Substitutions in a minibinder against a Pontibacter nucleotidyltransferase

Target, a nucleotidyltransferase from Pontibacter (possibly a single domain of it): MKAIFNDIVIAESERTVKVGGNHYFPSNEVNHQYLEESRTHTTQEGMGEASFYHVKVNGEVKLDAAWTYPNPEKKAEEVRSYIAFTDAVELKD

Starting binder: SMRSPNYTENERKQVGRQLVEQAAAAGESPYDFAKRRAGQLSDDREEAMEELYLYIDAVEEVVDELGDEELRESAKIFLEGAREDAEERFGQ

Modelled complex:
Amino acid sequence: MKAIFNDIVIAESERTVKVGGNHYFPSNEVNHQYLEESRTHTTQEGMGEASFYHVKVNGEVKLDAAWTYPNPEKKAEEVRSYIAFTDAVELKD
Amino acid sequence: SMRSPNYTENERKQVGRQLVEQAAAAGESPYDFAKRRAGQLSDDREEAMEELYLYIDAVEEVVDELGDEELRESAKIFLEGAREDAEERFGQ
């Protein structure tokens, strides 16, 4: 699976995990040069506290377009520190 | 963070537009939304304030370019809230 923003592949993995309708990429298969830490945090029931990233590629910016669970609830342990994307980021198989 | 020296004027304007649009969609006061987005003030107050000021600058850069009248009005309310907050902190 590929994650694409502004015509650039920002993540590519054969080991994505689908939870709650979202595809989670292993952190080491995401190109972190395109991610900037956000101060946005939300709590998702059954998942835990999400930490967000802004996605920035070649002059295009989308605020809070990626998230991760660094300390997930038990149900979400399999995606600990994995990265998911909003619909601002295109996913292709 | 907009603290990165890599943000261009066009990138800052995209941030400013998105902040105004997201606050309107959430039905929140634009400035209160931006403060919440800049982070928890109790955890890292100085960094949160720096990011908030960068958000204020981003909205200032885009306000006159917003084509939608409601968005322009929301951006003006944002900037007025920011000025009032600065006066409370430093204008005594």

All structures and outcomes here are computed predictions, and none has been tested at the bench.

1. The first variant combined G39A in helix 2 with D85E in helix 4. Binder Gly39 had only grazed target Arg39, and Asp85 made no lasting contact. The modelled interface improved, and this became the template. Neither new side chain engaged the target, but binder Gln40 and Ser42 gained backbone-to-backbone hydrogen bonds with target His41 and Arg39, respectively, and binder Leu41 settled against Arg39. Binder Tyr7 lost its hydrogen bond to target Glu36. Alanine may have steadied the end of helix 2, though the two substitutions were not tested separately.

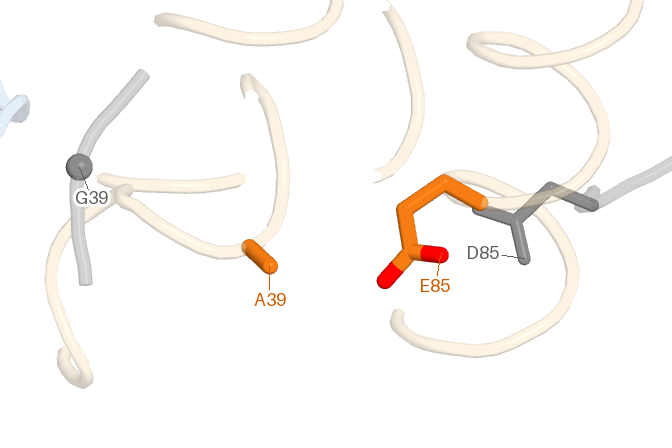
G39A and D85E, with no target residue near enough to draw; close-ups show old side chains in gray, new ones in orange and target residues in blue. Throughout, dashed lines are the polar contacts of just the one model drawn; the text goes by what most predictions agree on, which may be fewer bonds.

2. Y55T shortened a helix 3 side chain that brushed target Ser38, Thr40 and His54. The modelled interface was essentially unchanged, so the template stayed. Thr55 had no persistent contact, and the two new backbone bonds disappeared, along with the salt bridge from binder Arg37 to target Asp64. Why these losses cost so little was unclear.

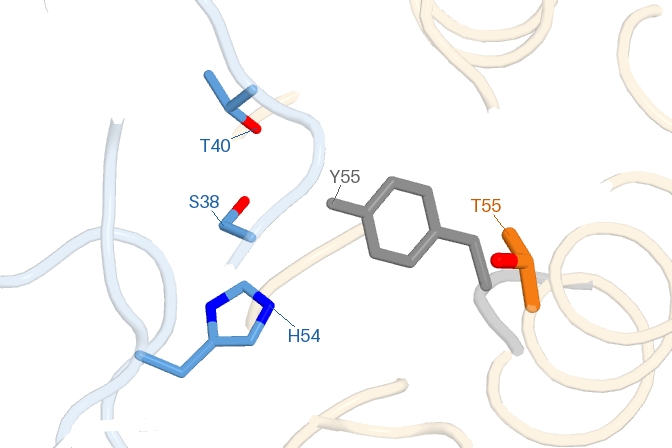
Y55T beside target Ser38, Thr40 and His54.

3. Q18R replaced a helix 1 glutamine that hydrogen-bonded to the backbone of target Val61 and Leu63 and lay against Lys62. The modelled interface deteriorated sharply, and the variant could not be placed reliably. A glutamine amide can both donate and accept hydrogen bonds, which suits the exposed edge of a strand. Arginine is longer and only donates, so it probably could not reproduce that pairing.

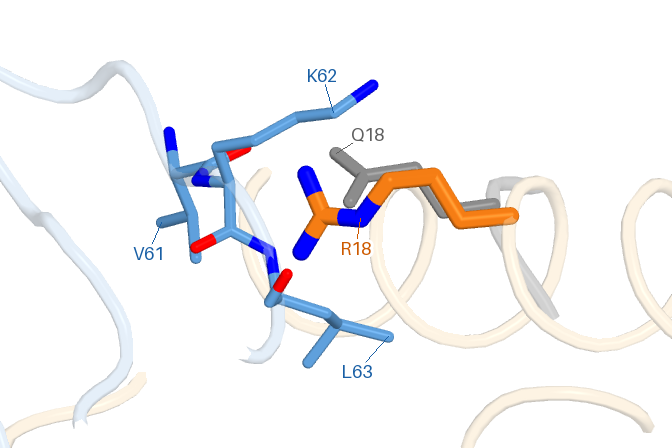
Q18R overlaid on the template's pose, with target Val61, Lys62 and Leu63.

4. Y7A and E47Q came together. In the binder's N-terminal loop, Tyr7 rested on target Glu36, while Glu47 in helix 3 lay along target Arg39 and formed a salt bridge with it. A large deterioration of the modelled interface followed, with no trustworthy pose. Removing the ring, neutralizing the charge or both could have been responsible.

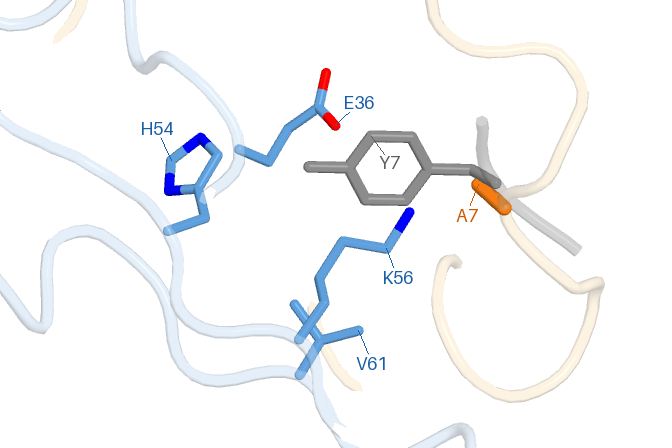
Y7A overlaid on the template's pose, with target Glu36, His54, Lys56 and Val61.

5. The next variant carried Q14D and R37Q. Binder Gln14, in helix 1, hydrogen-bonded to the backbone of target Gly59 and Val61 and touched Glu60. Binder Arg37, in helix 2, bonded to target Thr40 and paired with Asp64. The modelled interface deteriorated severely, leaving the binder's position uncertain. Aspartate is shorter than glutamine and lacks its donor group, while Gln37 could not form a salt bridge. That bridge had been lost harmlessly with Y55T, which cast some suspicion on Q14D without isolating it.

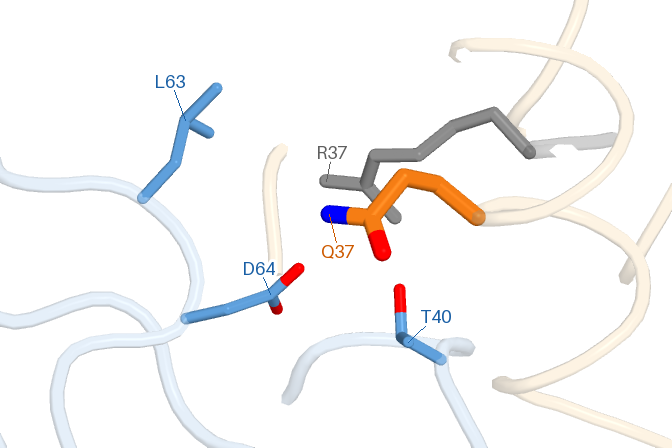
R37Q overlaid on the template's pose, with target Thr40, Leu63 and Asp64.

6. Q18I put a branched hydrophobic residue in place of the glutamine that bonded to the backbone of target Val61 and Leu63. Here the modelled interface became much worse, and no dependable pose emerged. Isoleucine's side chain cannot hydrogen-bond at all. Together with Q18R, this suggested that the site needed the amide's particular bonding pattern, even with hydrophobic target residues nearby.

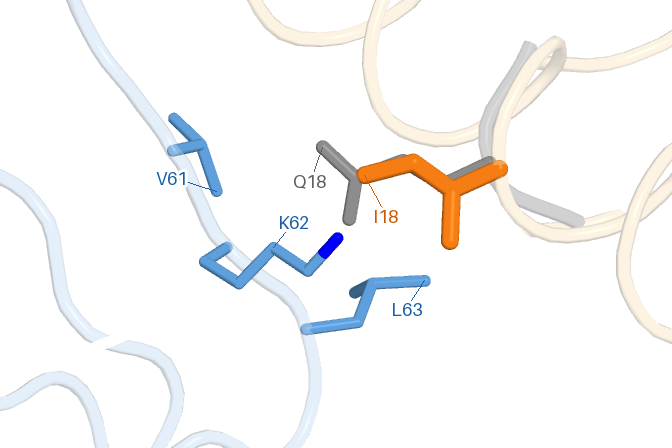
Q18I overlaid on the template's pose, with target Val61, Lys62 and Leu63.

7. D64E lengthened the binder's own Asp64, a helix 3 residue with no regular target contact. This improved the modelled interface, and the substitution entered the template. Glu64 also stayed clear of the target, although binder Tyr7 regained its hydrogen bond to target Glu36. Glutamate favors helices more than aspartate does, so the benefit may have come through the binder's fold.

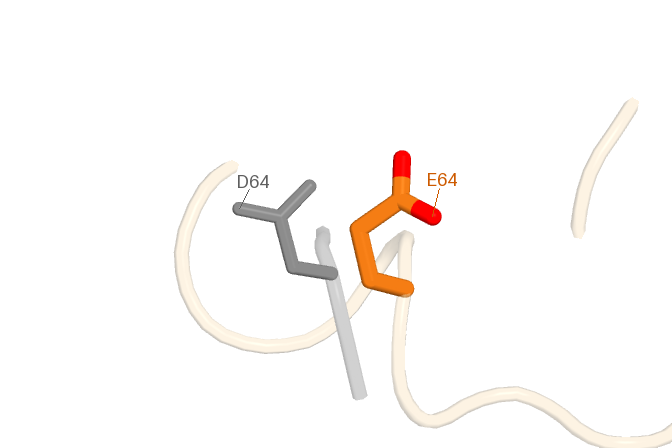
D64E, with no target residue close enough to show.

8. Y7F removed the hydroxyl from binder Tyr7, which now hydrogen-bonded to target Glu36 and leaned on Glu36 and Val61. The modelled interface held level, and tyrosine was retained. Phe7 lay against target His54, Lys56 and Val61, and binder Tyr55 picked up a hydrogen bond to target Thr40. The hydroxyl seemed dispensable as long as a ring covered this patch.

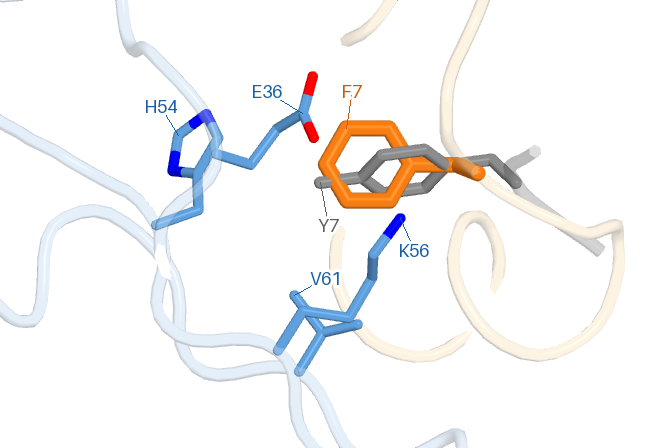
Y7F among target Glu36, His54, Lys56 and Val61.

9. Q18D was paired with Q40Y. Binder Gln18 still held the backbone of target Val61 and Leu63, while Gln40, at the end of helix 2, made a backbone bond with target His41 and touched Thr42. The modelled interface deteriorated drastically and offered no credible pose. A short carboxylate that only accepts hydrogen bonds would be a poor stand-in for Gln18, consistent with the earlier results there. The contribution of Tyr40 remained unknown.

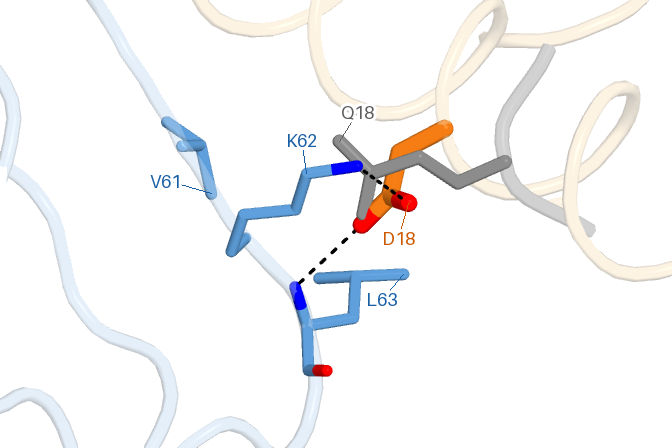
Q18D beside target Val61, Lys62 and Leu63.

10. Y7E and S42E introduced acids into two binder loops. Tyr7 had contacted target Glu36 and Val61, and Ser42 had nestled against target Arg39, bonding backbone to backbone. The result was a far poorer modelled interface, without a reliable placement. Glu7 would remove the ring and bring a negative charge near target Glu36, while Glu42 might crowd its loop. Either could explain the outcome.

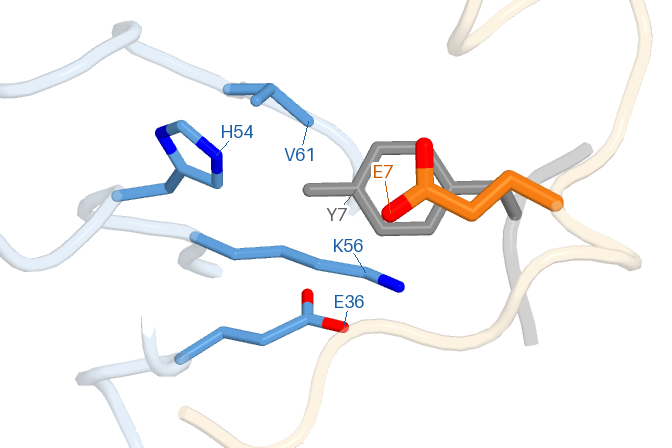
Y7E overlaid on the template's pose, with target Glu36, His54, Lys56 and Val61.

11. L41R changed the leucine in the loop after helix 2 that rested against target Arg39. The modelled interface deteriorated markedly. Arg41 did find partners, hydrogen-bonding to target His41 and forming a salt bridge with Glu49, and binder Gln18 and Arg37 now touched target Leu63. However, the backbone bonds of binder Gln40 and Ser42 were lost. The arginine may have drawn the loop away from the like-charged target Arg39, and its new contacts evidently did not compensate.

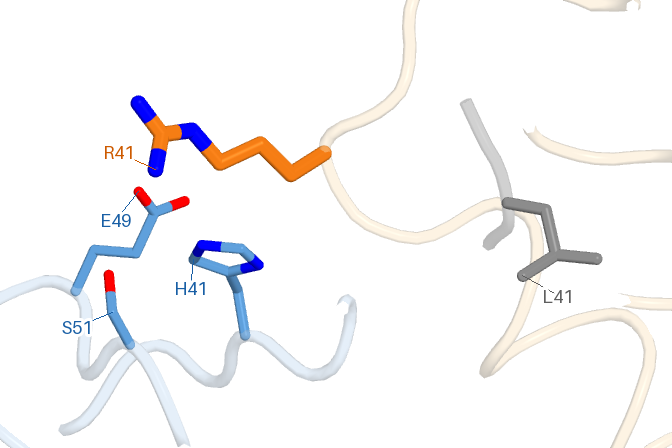
L41R with target His41, Glu49 and Ser51, the old binder overlaid on the new pose.

12. E11I and E51Y replaced two binder glutamates. Glu11, in helix 1, formed a salt bridge with target Lys56 and touched Gly59 and Val61, while Glu51, in helix 3, lay against target Arg39. The modelled interface worsened greatly, and the binder adopted a different pose. Ile11 now met target Gln44, Phe52 and Trp67, and Tyr51 contacted target Leu63 and hydrogen-bonded to Asp64. Losing two acids that faced basic residues plausibly undermined the original arrangement.

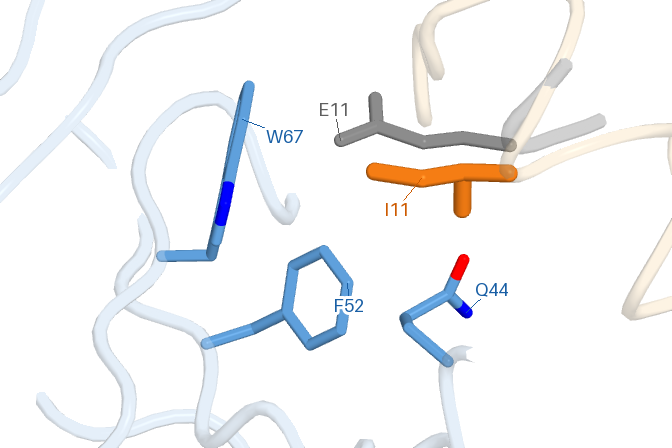
E11I with target Gln44, Phe52 and Trp67, the old binder overlaid on the new pose.

13. S74T added a methyl group to a helix 4 residue that had no sustained contact with the target. The modelled interface improved, and the variant took over as template. Thr74 did not engage the target either, and the contacts offered no explanation for the gain.

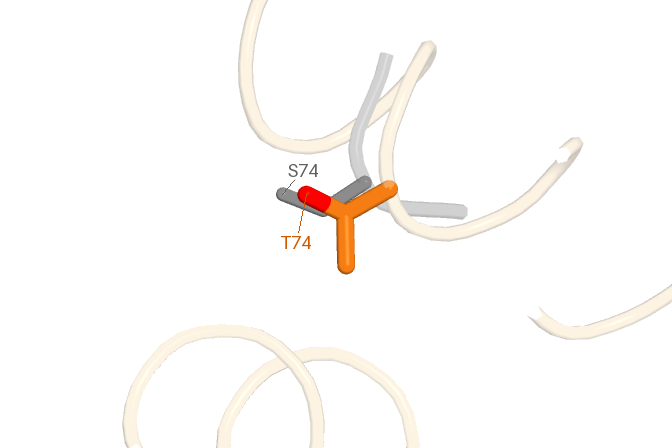
S74T, with no target residue in range.

14. E47P and E51L both fell in helix 3. Binder Glu47 formed the salt bridge with target Arg39, and Glu51 now hydrogen-bonded to that arginine's backbone and to target His54. With this pair the modelled interface deteriorated steeply, and no convincing pose remained. Neither new side chain could make those polar contacts, and proline may also have distorted the helix.

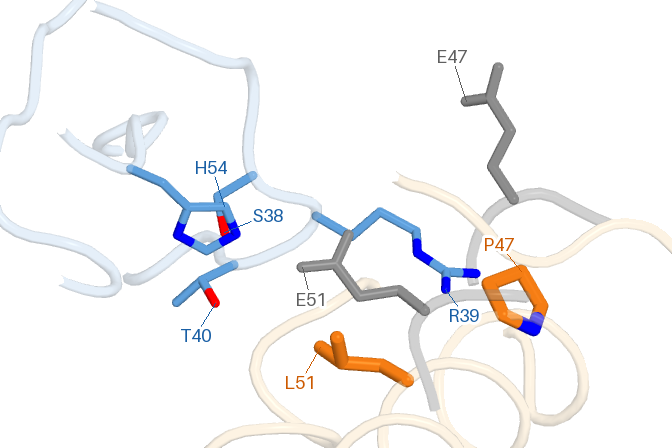
E47P and E51L near target Ser38, Arg39, Thr40 and His54.

15. S42Y enlarged the loop serine that sat against target Arg39 and shared a backbone bond with it. The modelled interface suffered a major deterioration. Tyr42 still touched Arg39, but the backbone bonds at binder positions 40 and 42 were gone. Binder Leu41 gained contact with target Thr40, and Gln18 replaced Leu19 against target Leu63. The bulky ring probably kept the loop from lying close to the target's backbone.

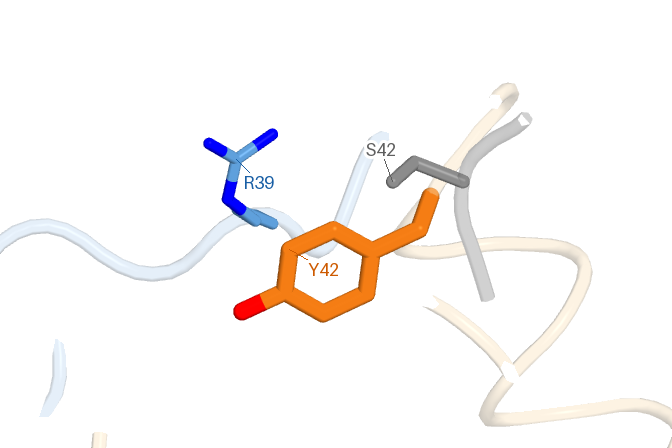
S42Y beside target Arg39, the old binder overlaid on the new pose.

16. A25E placed an acid late in helix 1, where alanine had made no stable target contact. It made no appreciable difference to the modelled interface and was not kept. Glu25 also stayed off the target, which probably explained the tolerance.

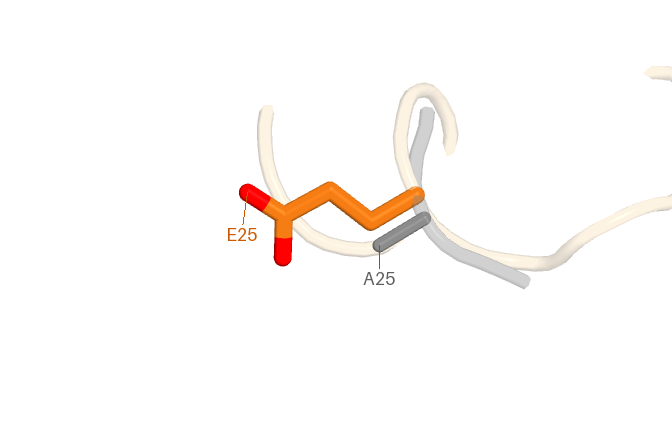
A25E, with no target residue near enough to draw.

17. K76E reversed the charge of a helix 4 residue lying outside the interface. The modelled interface stayed about the same, as did the template. Glu76 found no target partner, and the charge at this position appeared to matter little.

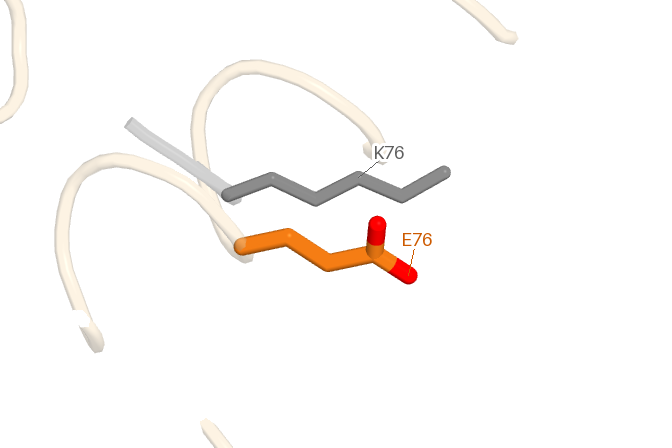
K76E, with no target residue close enough to show.

18. Y7F returned alongside E11N. In this template, binder Tyr7 rested on target Glu36, Lys56 and Val61, and Glu11 paired with Lys56 while touching Gly59 and Val61. The modelled interface deteriorated heavily, and the binder could not be positioned with confidence. Since Y7F alone had been neutral in an earlier template, the shorter, uncharged Asn11 was the likelier cause, although a joint effect was possible.

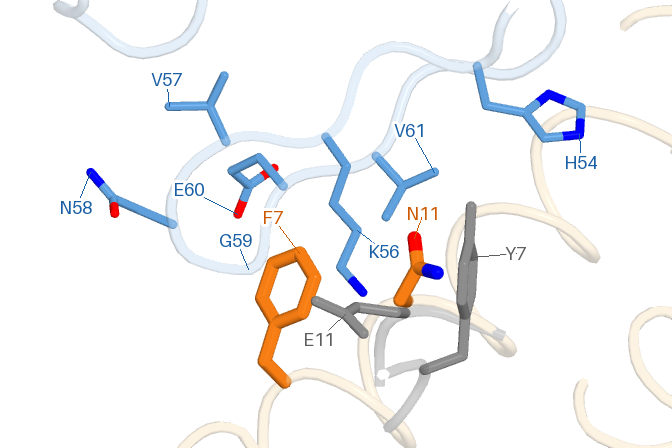
Y7F and E11N overlaid on the template's pose, with target His54 and Lys56 through Val61.

19. A25E was combined with A58G in helix 3, neither alanine having had a lasting target contact. The modelled interface improved, and both substitutions were kept. The new residues stayed off the target, but binder Asn6 gained a hydrogen bond to target Glu36, and Asn10 one to the backbone of target Gly59. Binder Tyr7, Gln40 and Glu51 gave up contacts with target Val61, Thr42 and the Arg39 backbone, respectively. Because A25E alone had changed little, Gly58 or the combination probably produced the gain, perhaps by letting the helices settle differently.

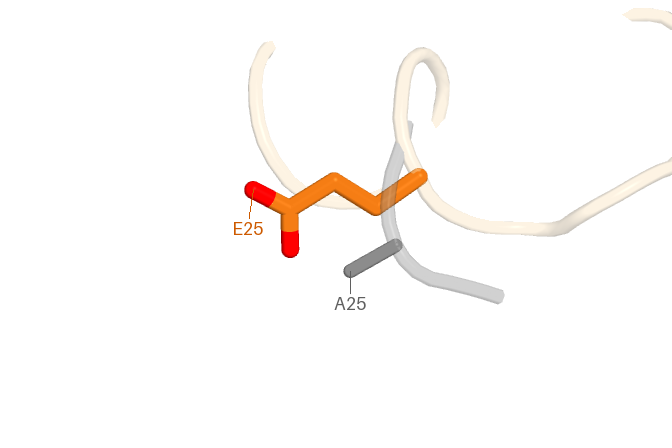
A25E, shown without target residues because none lay close enough.

Variant 19 was the best design, carrying A25E, G39A, A58G, D64E, S74T and D85E. Its modelled interface was confidently predicted and far better than the starting one, although none of the six new residues made steady contact with the target.

Final binder: SMRSPNYTENERKQVGRQLVEQAAEAGESPYDFAKRRAAQLSDDREEAMEELYLYIDGVEEVVEELGDEELRETAKIFLEGAREEAEERFGQ

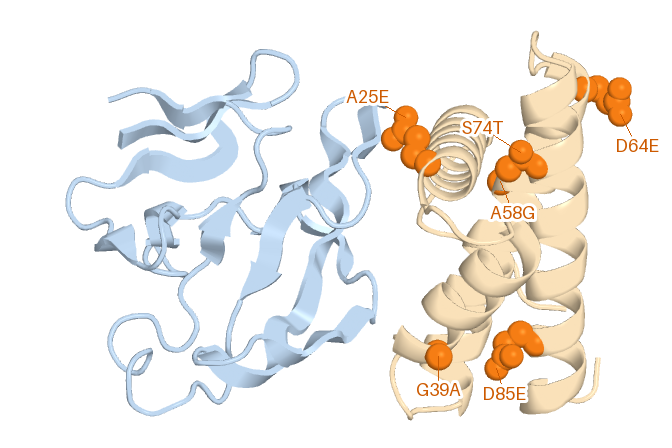
The final complex, with the target pale blue, the binder pale orange and the side chains that differ from the start as orange spheres.

The predictions favored a binder that gripped two stretches of the target's backbone. Along target Gly59 to Leu63, they favored glutamine at binder position 18 and, less certainly, 14, with hydrophobic Val15 and Leu19 against target Leu63. Nearby, they favored an aromatic ring at position 7 and probably glutamate at 11, near target Lys56 and Val61. Along target Arg39 to His41, they favored a closely fitting loop with leucine at binder position 41 and a small serine at 42. Binder Glu47 paired with target Arg39, Glu51 with His54 and Arg37 with Asp64, though these three were changed only in double substitutions.

The predictions argued against replacing the amide at binder position 18, putting arginine at 41 or a bulky ring at 42, or stripping the acids that faced the target's basic residues. New side-chain contacts did not make up for disturbing that arrangement, and the predicted gains all came from modest changes outside the direct contacts.